The starting design was a nanobody set against phosphoglycerate kinase from Bacteroidota, reaching the target with its CDR2 and CDR3 loops. All structures and effects on binding described here were computed, and none was measured.

The target sequence, possibly just one domain of the enzyme: MKTLQDFNLAGQAVLIRVDFNVPLNDQKQVTDPNRIIAAKPTIDAVIAAKGKVILMSHLGRPDGAIDPDFSLGHIKDAVADVLGVPVAFASDCVGPLAQAAVEALPEGGVLLLENLRFHAG

The starting nanobody, numbered sequentially rather than by an antibody scheme: QVQLVESGGGLVQTGGSLRLSCAASGRTSSIHAMGWFRQAPGKEREFVSSIRKISGETFYANSVKGRFTISRDNAKNTVYLQMNSLKAEDTAVYYCAAQGKPSRLIDVLEEYDYWGQGTQVTVSS

In silico complex, binder last:
């Protein structure tokens, strides 16, 4: 049986679909980080294998449009706090901003993509 | 820029209690953890306790577990260190410290970017 330590992920982008649909107060601060904490072991394993961690998630139910109240930018600092590492943020989840952010990310770095539901589904 | 101001130090007898406070001001949105280090005369500064700003996860040096409790009031940007069952070995200058970047090395002095001026705690018999 192979473990993540048996694989060289250095420089590889590893996309992780996470459930970061966390409650926010009126100041857009995370009030319950438990869903973020739950993802930590998987993210830690990719970091330890020197992979680039690309986090994808929903937040709220925006109706296929950009809604600043549901931007995952609001939770970036909470994710960084829980993981104990810097977290970069890309303001789109597909396209040139996301691609540039992935290319700039160092090995073992963490990137949070913008809310998947900002694109109509 | 972050400024840290400690208070609550003093002279106390063995077995007594003190509560230290550390108020942060300035660009406090950059703080990821706050905590306490201490330095006794002739010794290196050592980790005492820390708390993560958002998750609230707490950390303690083995020498203080069960006797010291760290807590926070994020609305006031303040952390507290309740020190119970004080021993002569707890005599030191206690420094508040804050991490300005996320770090997994919560007990490593070099990972703290902001420091207070320190408050003296003296435990006598």
């Amino acid at each position: 049986m192979k473990t993540l330590q048996d694989f060289n992920l250095a420089g590889q982008a590893v996309l992780i679909r996470v459930d970061f649909n966390v409650p926010l107060n009126d100041q857009k601060q995370v009030t319950d980080p438990n869903r973020i904490i739950a993802a930590k072991p998987t993210i830690d394993a990719v970091i330890a294998a020197k992979g680039k961690v690309i986090l994808m998630s929903h937040l709220g139910r925006p109706d296929g449009a950009i809604d600043p109240d549901f931007s995952l930018g609001h939770i970036k600092d909470a994710v960084a706090d829980v993981l104990g590492v810097p977290v970069a943020f890309a303001s789109d989840c597909v396209g040139p901003l996301a691609q540039a952010a992935v290319e700039a990310l160092p090995e073992g770095g963490v990137l949070l993509l913008e809310n998947l539901r900002f694109h109509a589904g | 820029q972050v400024q840290l101001v400690e208070s609550g130090g003093g002279l106390v007898q063995t077995g007594g209690s003190l509560r230290l406070s550390c108020a942060a001001s300035g660009r406090t949105s950059s703080i990821h953890a706050m905590g306490w280090f201490r330095q006794a005369p002739g010794k290196e500064r050592e980790f005492v306790s820390s708390i993560r700003k958002i998750s609230g996860e707490t950390f303690y040096a083995n020498s203080v577990k069960g006797r010291f409790t760290i807590s926070r009031d994020n609305a006031k940007n303040t952390v507290y260190l309740q020190m119970n069952s004080l021993k002569a070995e707890d005599t030191a200058v206690y420094y508040c410290a804050a991490q300005g970047k996320p770090s997994r090395l919560i007990d490593v002095l070099e990972e703290y970017d902001y420091w207070g001026q320190g408050t003296q705690v003296t435990v006598s018999s």

The nanobody sat over the end of a target helix and the loop that follows it. In CDR2, the backbones of Lys53, Ile54 and Ser55 hydrogen-bonded to the target's helical Asp81. In CDR3, Pro102 lay against target Ala80 and the loop from Gly84 to Pro86, while Ser103 and Arg104 paired backbone to backbone with Gly84. Arg104 also formed a salt bridge with Asp44 on a neighboring target helix. Each mutant was made from the running best, initially this design, and compared with it.

I54L + R104K was predicted to bind far worse. Ile54 had rested against target Ala78 and Asp81, and Arg104 had linked Asp44 to the backbone of Leu83. The mutant could not be placed reliably on the target. Both swaps look conservative, but leucine branches differently from isoleucine, and lysine keeps the charge without arginine's broad hydrogen-bonding group. Either could have been responsible.

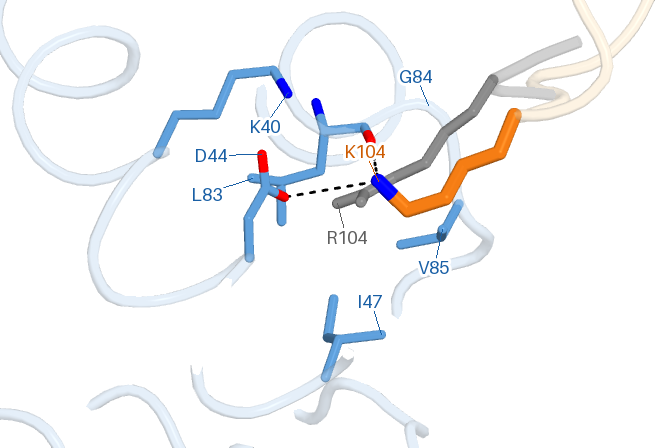
R104K near target Lys40, Asp44, Leu83 and Gly84, with the old side chain in gray, the new one in orange and target residues in blue. Dashes in these pictures mark polar contacts in a single prediction; a bond that most other predictions lack is treated as absent in the text.

S55Y scored about level with the starting design. Tyrosine kept the backbone hydrogen bond to target Asp81 and gave up serine's side-chain bond, while gaining contact with Ile37, Lys40 and Val82. The new packing may simply have offset the lost polar interaction, and the mutation was not kept.

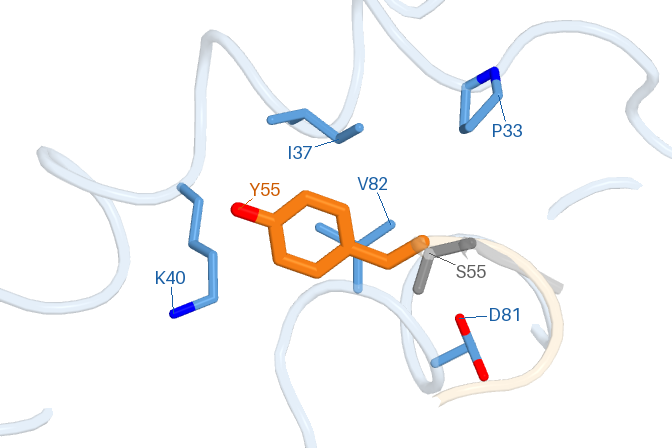
S55Y with target Ile37, Lys40, Asp81 and Val82.

The calculation strongly disfavored R52H + P102N. Arg52 had only grazed target Asp81 and Gly84, whereas Pro102 had fitted against Ala80, Gly84, Val85 and Pro86. No dependable binding mode emerged for the mutant. Replacing a rigid, nonpolar ring with asparagine could have cost both packing and loop shape, but that effect could not be separated from the change at 52.

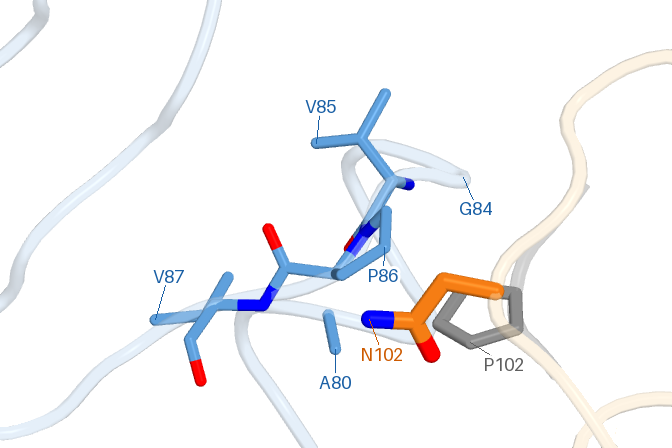
P102N, laid onto the earlier design's pose, with target Ala80, Gly84, Val85 and Pro86.

R52S on its own was predicted to destabilize the complex greatly, leaving its geometry uncertain. Arg52's marginal contacts with target Asp81 and Gly84 did not explain so large a loss. Its positive charge may have complemented Asp81, or its long side chain may have supported the binding loops. Losing it might also have been enough to account for the previous result.

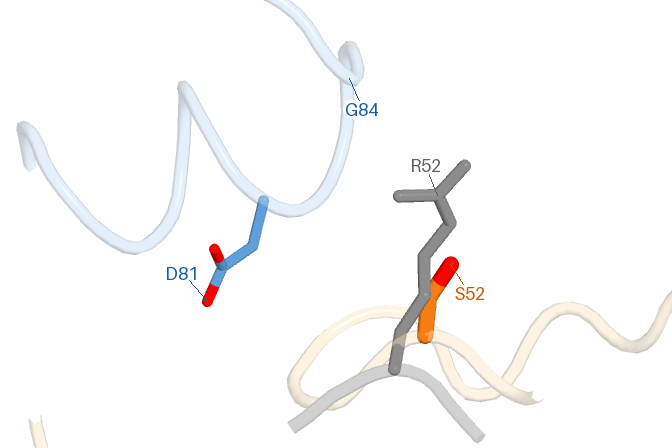
R52S with target Asp81 and Gly84.

R104T scored far below the running best. Arginine had supplied the salt bridge to target Asp44 and the hydrogen bond to Leu83, and had lain along Gly84 and Val85. With threonine, the prediction settled on no clear arrangement. A short, neutral side chain presumably could not span these partners, and removing the nearby like-charge pairing with target Lys40 was apparently no compensation.

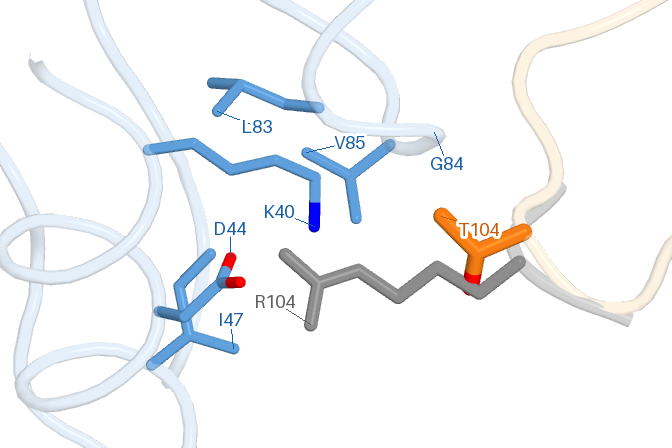
R104T, laid onto the earlier design's pose, with target Lys40, Asp44, Leu83, Gly84 and Val85.

Q99L was predicted to bind better and became the running best. Neither glutamine nor leucine at this CDR3 position made steady contact with the target, so the contacts offered no explanation. An indirect effect on how CDR3 is held is one possibility.

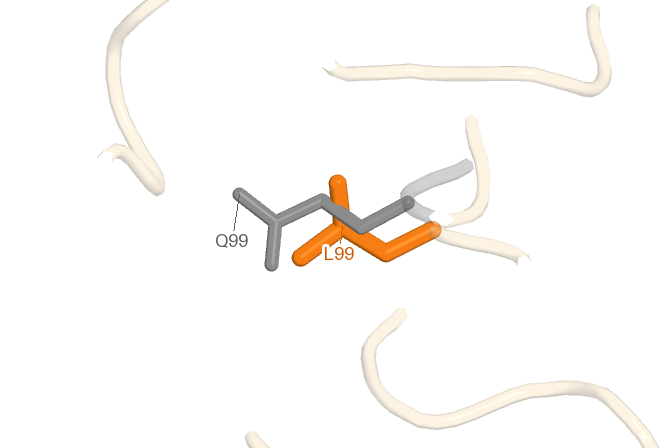
Q99L, with no target residue close enough to be drawn.

With S103F, the design scored far below the Q99L running best. Ser103 had only brushed target Gly84 in that model, and the phenylalanine mutant found no convincing placement. Since the two backbones run close together here, a bulky ring may have crowded the approach or distorted CDR3.

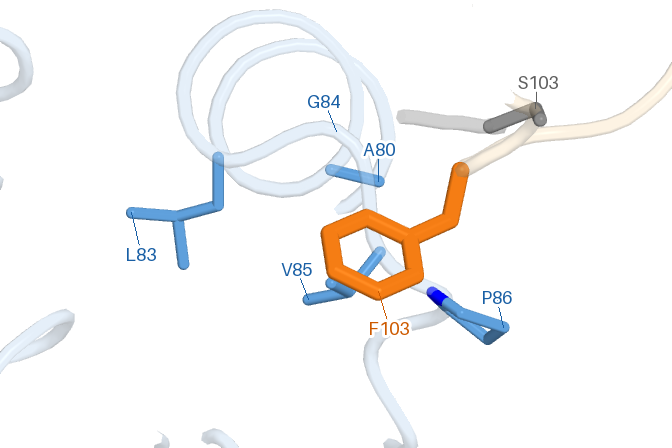
S103F, laid onto the earlier design's pose, with target Ala80 and Leu83 through Pro86.

S55P was heavily disfavored by the calculation. Ser55 lay against target Val82 in the running best, and where the proline mutant would sit remained unclear. Proline restricts the backbone and lacks an amide hydrogen, so it probably could not support the bond to Asp81 that both serine and tyrosine had made in earlier models.

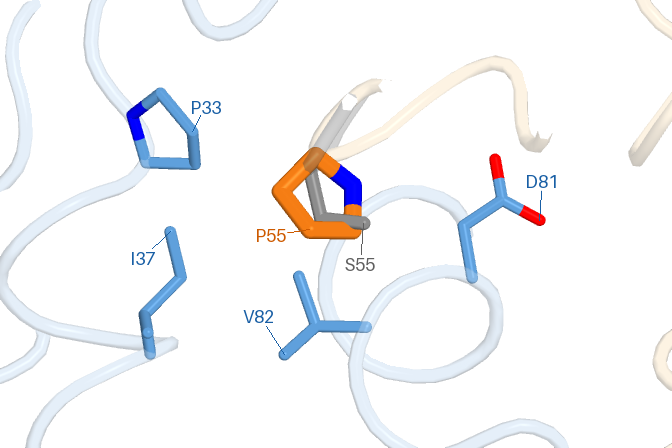
S55P with target Pro33, Ile37, Asp81 and Val82.

H32F, in CDR1, was predicted to stabilize the complex and was carried forward alongside Q99L. Histidine had made only glancing contact with target Ala80 and Asp81, whereas phenylalanine settled against both and reached Asp77. The larger, nonpolar ring likely covered this helix face more fully. Even beside aspartates, a hydrophobic side chain can find useful surface in their methylene groups and a neighboring alanine.

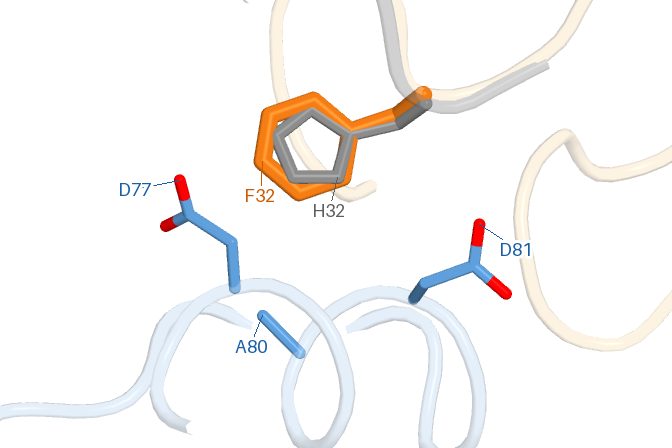
H32F with target Asp77, Ala80 and Asp81.

S103N scored below the new running best. Asparagine retained the backbone-to-backbone hydrogen bond with target Gly84, so no lost contact accounted for the drop. Together with the larger penalty for phenylalanine, the result suggested that this position has little tolerance for added bulk.

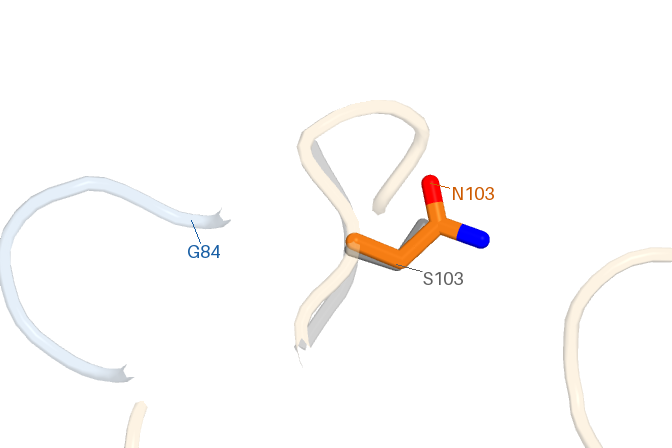
S103N with target Gly84.

F32N was predicted to bind worse. Where phenylalanine had covered target Asp77, Ala80 and Asp81, asparagine no longer reached Asp77 and only skimmed the others, much as histidine had. This supported the idea that the site rewards broad nonpolar coverage over a smaller polar group.

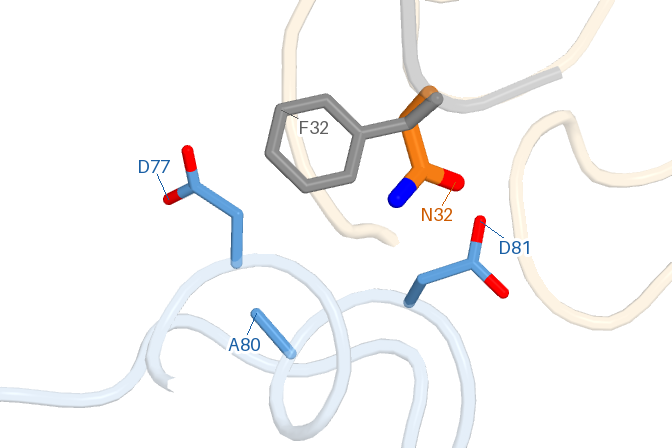
F32N with target Asp77, Ala80 and Asp81.

For F32H + R104L, the prediction was much worse binding, with no well-defined complex. The first mutation undid the earlier gain on the target helix. The second put a hydrocarbon side chain where arginine had bonded to target Asp44 and Leu83. Histidine had been compatible with a defined complex in the starting design, which pointed toward leucine as the larger problem, although it was not tested alone.

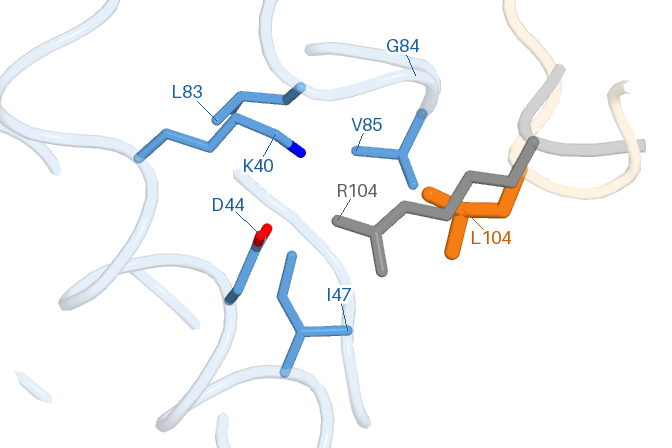
R104L with target Lys40, Asp44, Ile47, Leu83, Gly84 and Val85.

S103G + R104F was predicted to destabilize the complex severely. Both original residues had paired with the backbone of target Gly84, and the mutant could not be positioned with any assurance. Glycine may have loosened the loop, while phenylalanine offers bulk but no charge for Asp44. Their separate shares of the loss were unknown.

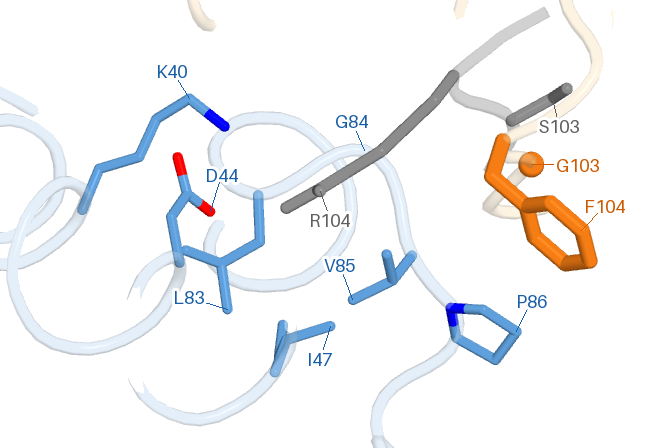
S103G + R104F with target Lys40, Asp44, Ile47 and Leu83 through Pro86.

The calculation favored S55Y + I106M, and both mutations entered the running best. Serine had already touched target Val82, but tyrosine extended the contact to Ile37 and Lys40, keeping the backbone bond to Asp81 while losing the side-chain one. Position 106 in CDR3 had no steady target contact as either isoleucine or methionine. Because S55Y alone had made little difference in the starting design, the gain could have come from methionine, from tyrosine in its new background, or from the combination.

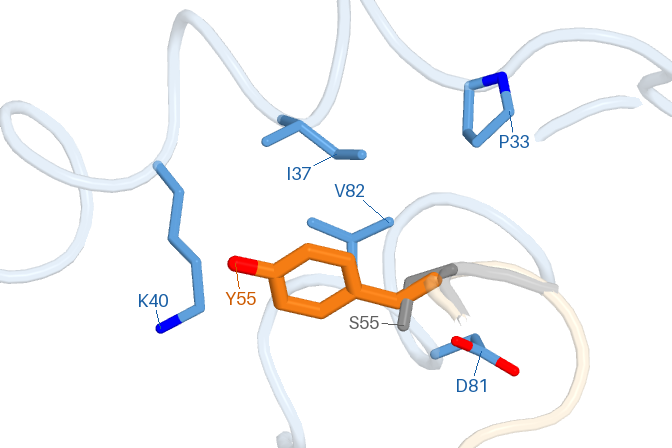
S55Y with target Pro33, Ile37, Lys40, Asp81 and Val82.

F32N + K53T scored far below that design. Asparagine again gave up the ring's coverage of the target helix, keeping only a faint touch on Asp81. Threonine preserved the backbone hydrogen bond that Lys53 had made to the same aspartate. The drop was larger than for F32N alone, perhaps because a positive charge near this acidic patch was also lost, but the backgrounds differed and K53T was never isolated.

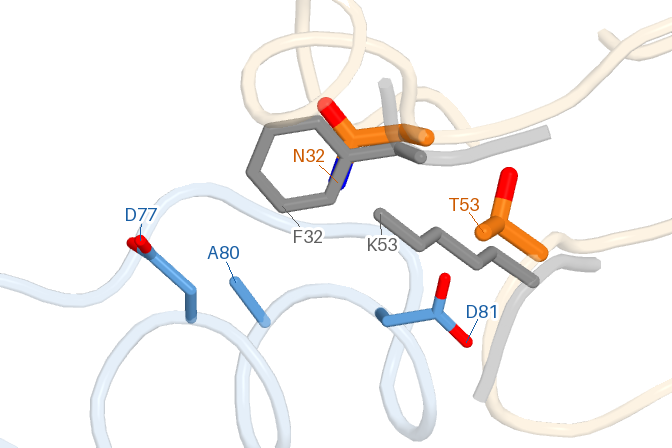
F32N + K53T with target Asp77, Ala80 and Asp81.

The best design overall carried H32F + S55Y + Q99L + I106M. It was predicted to bind far better than the start, although confidence in its modelled interface was only moderate.

Its sequence: QVQLVESGGGLVQTGGSLRLSCAASGRTSSIFAMGWFRQAPGKEREFVSSIRKIYGETFYANSVKGRFTISRDNAKNTVYLQMNSLKAEDTAVYYCAALGKPSRLMDVLEEYDYWGQGTQVTVSS

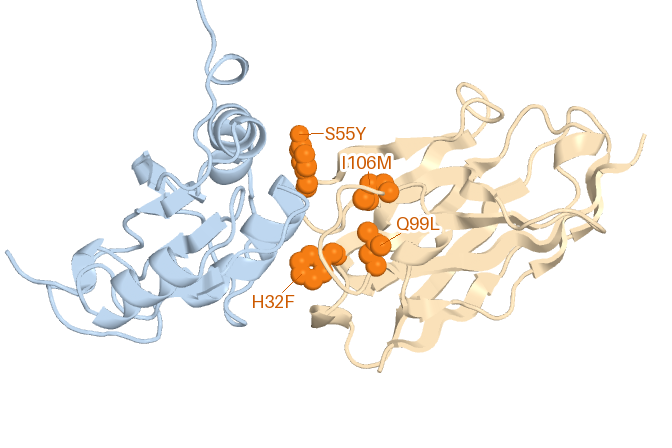
The whole final complex, with the target in pale blue, the binder in pale orange and side chains that differ from the start as orange spheres.

The predictions favored a binder that grips two features of this target: Asp81, through the backbone of CDR2 residues 53 to 55, and the Gly84 loop, through CDR3 residues 102 to 104. They favored arginine at 104, which reaches target Asp44 and Leu83, and arginine at 52 despite its modest contact. Small serine suited 103. Lys53, Ile54 and Pro102 stayed in the best design, though the evidence for each came only from paired mutations.

Around that core, the calculation preferred phenylalanine at binder position 32 to cover target Asp77, Ala80 and Asp81. Position 55 accepted serine or tyrosine, the latter extending toward target Ile37, Lys40 and Val82. Leucine at 99 was favored without steady target contact, while methionine at 106 was supported only in combination with Tyr55. The changes to avoid, by these predictions, were replacing either Arg52 or Arg104, enlarging residue 103, placing proline at 55 and putting a small polar side chain at 32.